Fitting a minibinder to a NifB/NifX family protein

This site asks a binder to cover aromatic side chains, satisfy exposed loop backbone and accommodate charges of both signs. It belongs to a NifB/NifX family molybdenum-iron cluster-binding protein from Enterobacterales. Every effect on binding described here comes from computation rather than experiment, as does every structure.

Target sequence: WRSSRIAPASRGESEEPDACLVAVASSGGEVIDCHFGHADRFQIYSLSAAGVVLVNERFAPKYCRGEDDCEPASEDRMAAMLALLADVEAVFCARIGYAPWQKLEQQGIQPCVEGAWQNIADVLGRWWRQRRQARPAGE

Starting binder, 92 residues: QAAAARRAGRITREQVLRFIRIVEGVEPDDDEEKERVRRLVRELKEKVNSDGFGDDQYQELFERLVRKPPPYFREIANYFMRRLARERRRRQ

Folding the sequences together gives this model.
């Protein structure tokens, strides 16, 4: 994959028409190694025919067990995480609990765990090719 | 095989490995079930890495685990089948 530039989806012709956003739970930004519920951030990638491009990072509300009451109730945290990721098509993480898994599915966000401990670029590239095979209209 | 045309005979080694990874990555709510799943995943990985495990064995494994899943895997198998069906619809 040759990466050049990424922007949020727009109607301009300066962007790929098939571009989509995905989120990755990674501690170091190279390997998918974080449990969804314990991730403190998500790398946001734009995927398109032009490549896999890191767009930004979004920071999740922390579940701070070391500090008393540093986070609201767990249900409030889950709602904040879903809002944080409302515009992505998929979330890549190493592990996820069944309840968060169902909530992501209900919002049309695919929870992807099969790439656990694999290189982000490899996993996202494979996922994009599989997504594109469903609609090879342009190419 | 009666359903081979609909499936397109496309049960691949990678699809079976994907299922195993999904089973490994989605945590049940119950601690005893978590341990049961961990043991099964370990046994599956040993089996797929053994000598003589090939394409026919992947087909057989898929039939046993995904098409006729043990009760404790039923939700994960249903999820995996829905994902495969969605991936096929995107080809239209």

The binder approaches with helix 1, the following loop, helix 4 and its tail. Each design is compared with its parent, the best sequence so far, and all mutations are in the binder.

Design 1 is E27N/R90E. Loop residue E27 hydrogen bonds to target H35 and pairs its backbone with target I96 and Y98, while R90 in the tail rests on target A134. Computed binding goes down. N27 keeps the backbone pairing but loses H35, and E90 shifts to target Q133. Either the lost bond or the reversed tail charge could be responsible.

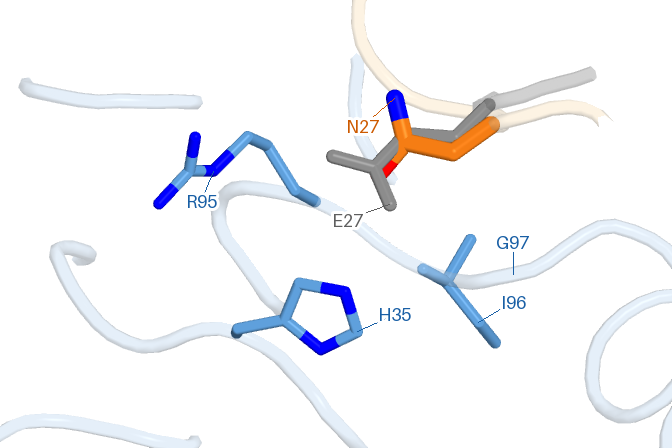
E27N near target H35, R95 and I96, with the old side chain gray, the new one orange and target residues blue. These views use one predicted model apiece and draw its polar contacts as dashes; the text follows the consensus of the predictions, so the two can differ.

Design 2 makes R21M/G25F in helix 1, where R21 lies against target E114 and G25 forms a backbone hydrogen bond with target I96. Predicted binding is reduced. Both contacts survive, and F25 adds packing against target R95, V113 and A116, but binder E27 loses its bond to H35. The ring may gain contact at the cost of disturbing the neighboring loop.

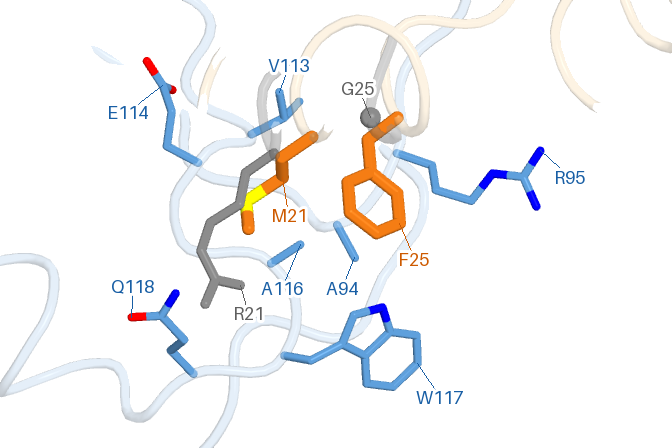
R21M/G25F with target R95, V113, E114 and A116.

Design 3 is V26S/E75D. Loop residue V26 sits against target Y98 and W101, and E75 in helix 4 touches and hydrogen bonds to Y98. Computed binding goes down sharply. The model finds no reliable placement, so new contacts cannot be read. Serine is probably a poor cover for aromatic rings, and aspartate has less reach than glutamate.

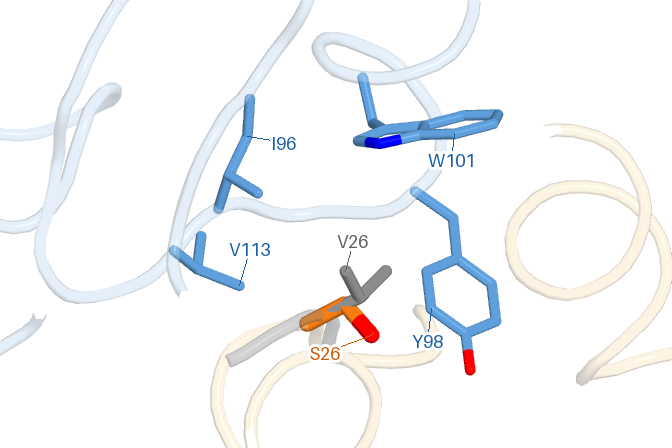
V26S with target I96, Y98, W101 and V113.

Design 4 combines R21H/D29M/R83N. R21 leans on target E114, R83 in helix 4 forms a salt bridge with it, and loop residue D29 grazes target Y98. The combination underperforms in silico. H21 and M29 make only glancing contacts, and N83 has no stable partner. Giving up interactions with E114 for so little in return is a plausible cause.

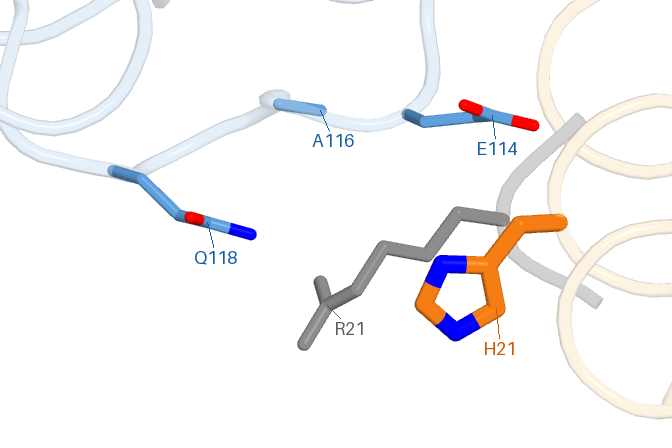
R21H with target E114, A116 and Q118.

Design 5 is R21L/R90L/R91H. R21 and R90 contact target E114 and A134 respectively, while tail residue R91 has no lasting contact. These mutations are predicted to diminish binding. The leucines keep the same partners, H91 brushes target Q133, and binder I76 picks up target Y98. The contacts do not explain the decline.

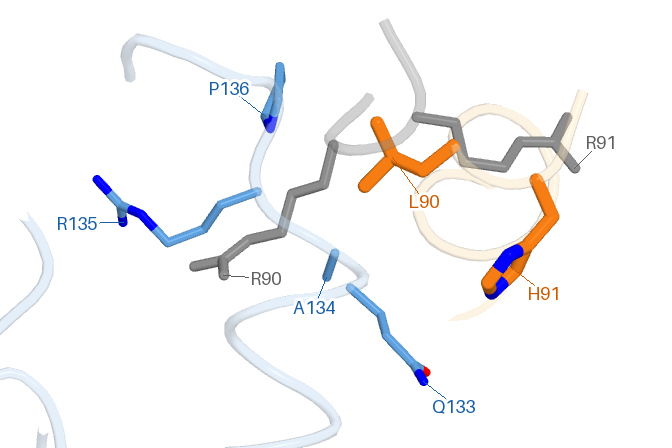
R90L/R91H with target Q133, A134 and P136, the old binder overlaid on the new pose.

Design 6 puts E75L/I76F into helix 4. E75 hydrogen bonds to target Y98, and I76 only just reaches target W101. The pair is expected to hurt binding, and the pose becomes uncertain. Leucine cannot make glutamate's hydrogen bond, and phenylalanine may crowd the target's rings.

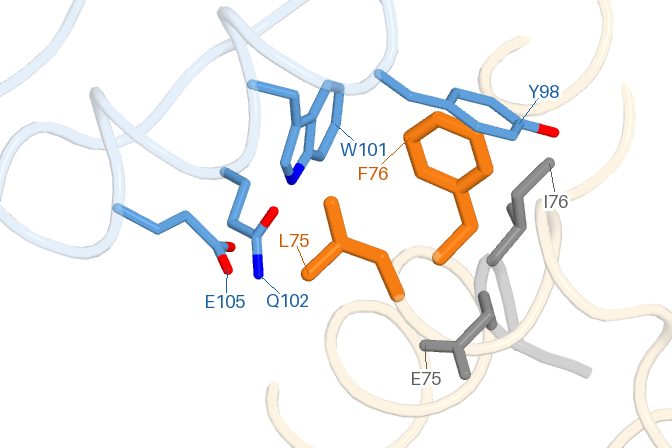
E75L/I76F with target Y98, W101, Q102 and E105.

Design 7 is G25F/D29L, replacing the glycine paired with target I96 and the aspartate at the edge of target Y98. Predicted binding is greatly reduced. There is no trustworthy pose, though bulky side chains on both sides of the backbone-pairing segment might keep it from seating.

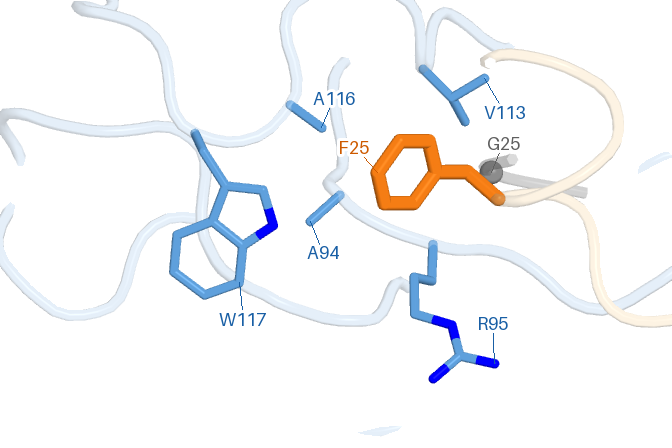
G25F with target A94, R95, V113 and W117.

Design 8 is R21L/E27W/R83K. Both arginines engage target E114, and E27 bonds to target H35 and the backbone of I96 and Y98. Computed binding goes down, with no dependable placement. Tryptophan may fit poorly in the polar setting of position 27, but its effect is not isolated.

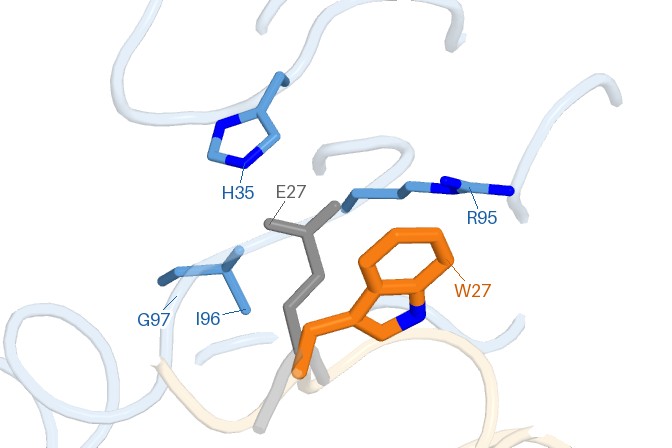
E27W with target H35, R95, I96 and G97.

Design 9 makes R18E/G25F. R18 in helix 1 forms a salt bridge with target E114, and G25 pairs with target I96. This design underperforms in silico, and its pose is unresolved. E18 could repel E114, although G25F has now accompanied a decline in three different combinations.

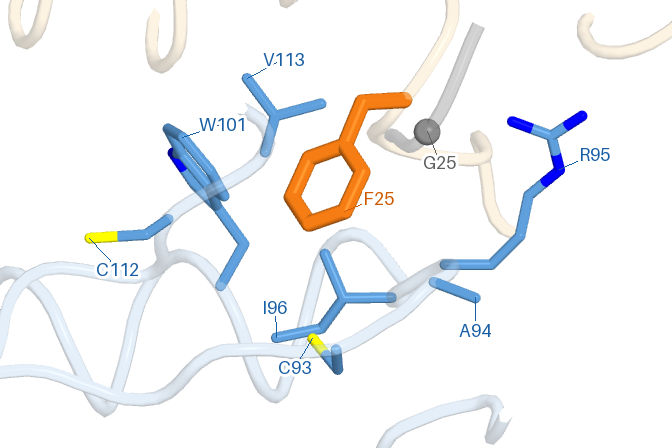
G25F with target A94, R95, I96 and V113.

Design 10 is E24D/N78K/R91Q. E24 in helix 1 has a backbone hydrogen bond to target R95, while N78 in helix 4 and R91 have no regular partners. Predicted binding is improved, and this becomes the parent. D24 retains the hydrogen bond and adds a salt bridge to R95, whereas K78 and Q91 still make no steady contact. The shorter acid may position its charge better, though the other mutations could contribute.

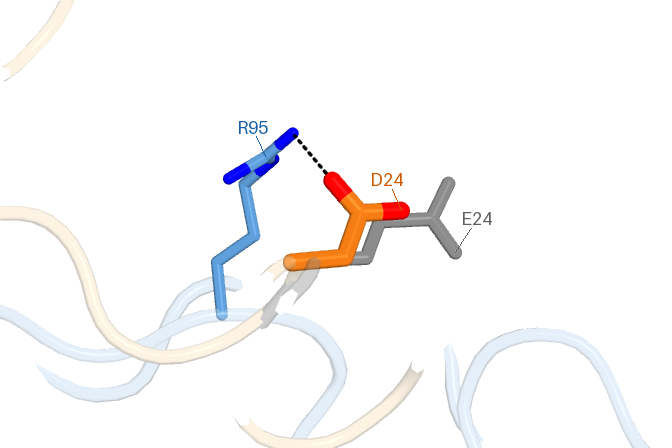
E24D with target R95.

Design 11 adds I22V/G25P in helix 1. In the starting structure, I22 lies against target V113 and E114, and G25 pairs with target I96. Computed binding goes down steeply, leaving no reliable pose. Proline lacks an amide hydrogen and restricts backbone angles, so it could disrupt the pairing, while valine offers less packing surface.

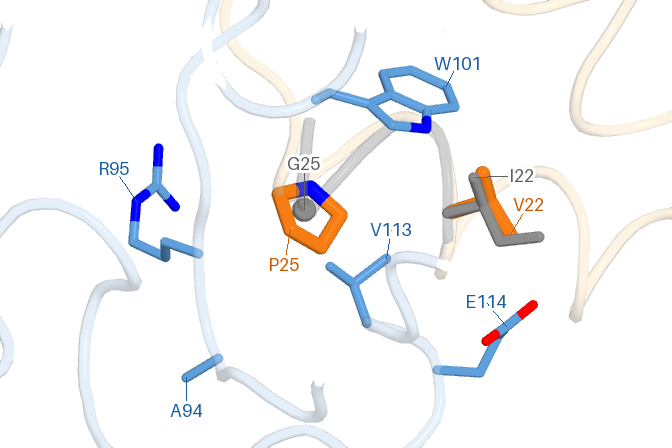
I22V/G25P with target R95, W101, V113 and E114.

Design 12 is D29W/R82H. D29 skims target Y98 and A99, and R82 in helix 4 forms a salt bridge with target E105. The pair is predicted to diminish binding severely. The binder cannot be placed with confidence, so the cause is open: tryptophan may crowd the loop, and a mostly neutral histidine is a poor substitute in a salt bridge.

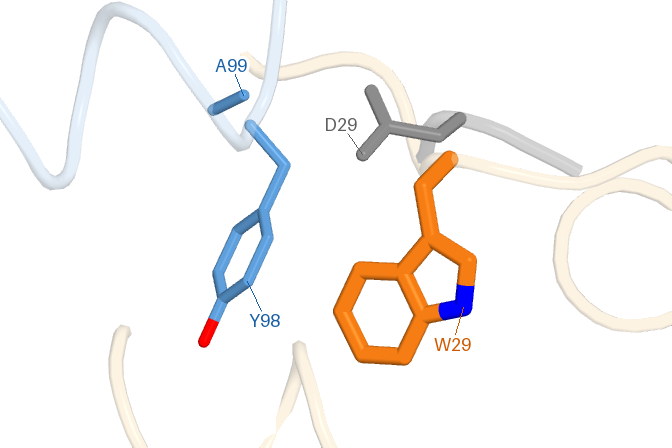
D29W with target Y98 and A99.

Design 13 is V26I/Y79A. V26 contacts target Y98 and W101. Y79 in helix 4 lies across target W101, E105 and Q110, and hydrogen bonds to Q110. The design outperforms its parent in silico and replaces it. I26 keeps both aromatic partners, while A79 retains only W101. Binder D24 loses its salt bridge to R95, and binder R18 stops packing against E114. The contacts alone do not explain the gain, but isoleucine may cover the rings more fully, or alanine may let the helix settle better.

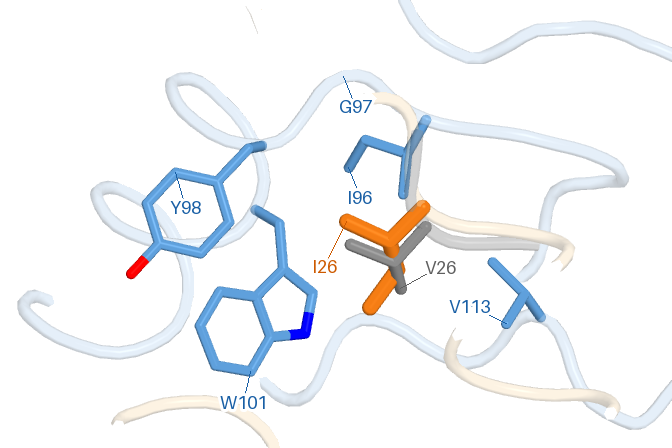
V26I with target I96, Y98, W101 and V113.

Design 14 makes D29F/R86K. D29 lightly touches target Y98 and A99, as R86 in helix 4 does target A134. Predicted binding is essentially unchanged, so the parent stays. F29 now rests on A99, and K86 remains marginal. Extra packing at this edge seems to buy little.

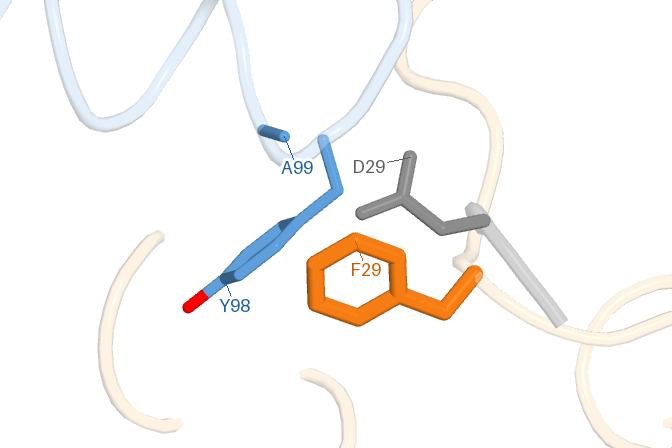
D29F with target Y98 and A99.

Design 15 is R83H/E87S, both in helix 4. R83 forms a salt bridge with target E114, and E87 has no stable partner. Computed binding goes up, and both mutations carry forward. H83 trades the bridge for a hydrogen bond to target E105 and packing against target Q110, while S87 grazes target A134. Unlike the earlier asparagine, histidine finds replacement partners, which may explain the gain, though removing the charge at 87 could also matter.

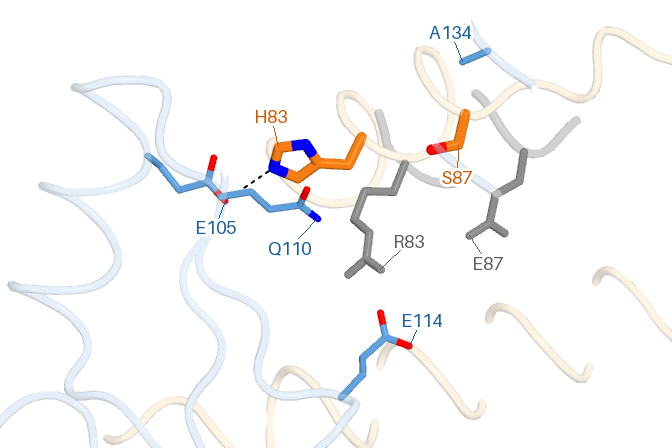
R83H/E87S with target E105, Q110, E114 and A134.

Design 16 is Y72F/R90A. Y72 in helix 4 sits against target Y98, and R90 now stretches along target Q133, A134 and P136. The mutations are expected to hurt binding, and are not kept. F72 still meets Y98, and binder D29 and E75 gain packing there, but A90 reaches only A134. Lost coverage by the tail is a likely cause, although the missing tyrosine hydroxyl cannot be ruled out.

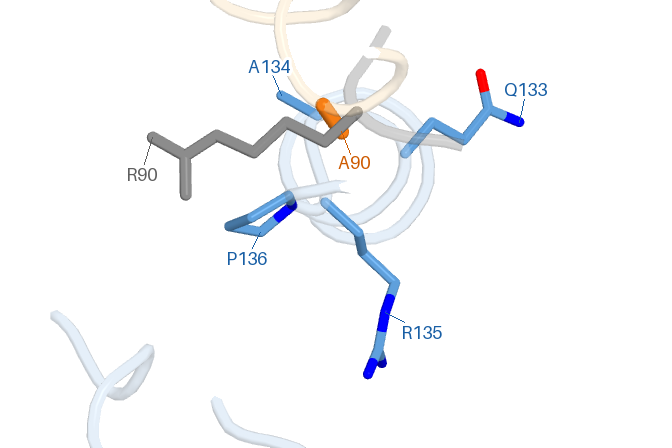
R90A with target Q133, A134 and P136, the old binder overlaid on the new pose.

The best overall is design 15, which carries E24D/V26I/N78K/Y79A/R83H/E87S/R91Q. Its predicted binding is greatly improved over the start, and its interface is modelled with confidence.

Final binder: QAAAARRAGRITREQVLRFIRIVDGIEPDDDEEKERVRRLVRELKEKVNSDGFGDDQYQELFERLVRKPPPYFREIAKAFMRHLARSRRRQQ

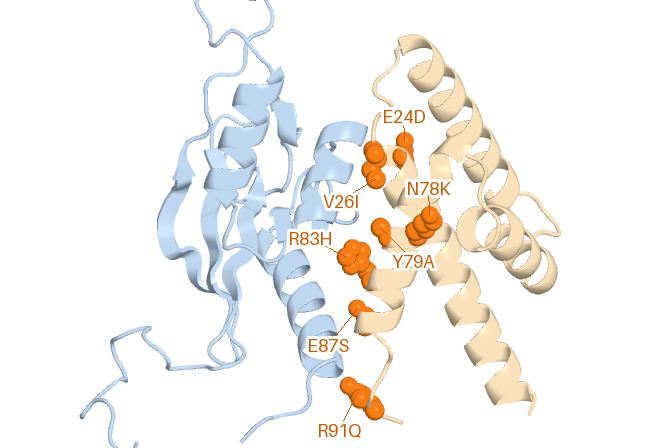
The final complex, with the target pale blue, the binder pale orange and side chains that differ from the start as orange spheres.

For this target, the predictions favor a binder loop that pairs with the target backbone beside a snugly covered aromatic patch. Binder G25 and E27 supply the pairing with target I96 and Y98. E27 also engages target H35 and R95, and binder D29 bonds to the backbone of target A99. Target Y98 and W101 are covered by binder I26, Y72, E75, I76 and A79, with a branched hydrophobe at 26 and a small residue at 79 favored as a pair.

Around that core, the predictions favor polar partners for the target's acids: binder R18 for target E114, with binder I22 packed alongside, and binder R82 and H83 for target E105. A long arginine at binder position 90 covers target Q133, A134 and P136. They argue against phenylalanine or proline at 25, serine at 26, replacing the glutamates at 27 and 75, and giving up the arginines at 18, 21, 82 or 90. Since every design changes several residues at once, each of these preferences is an inference from combinations.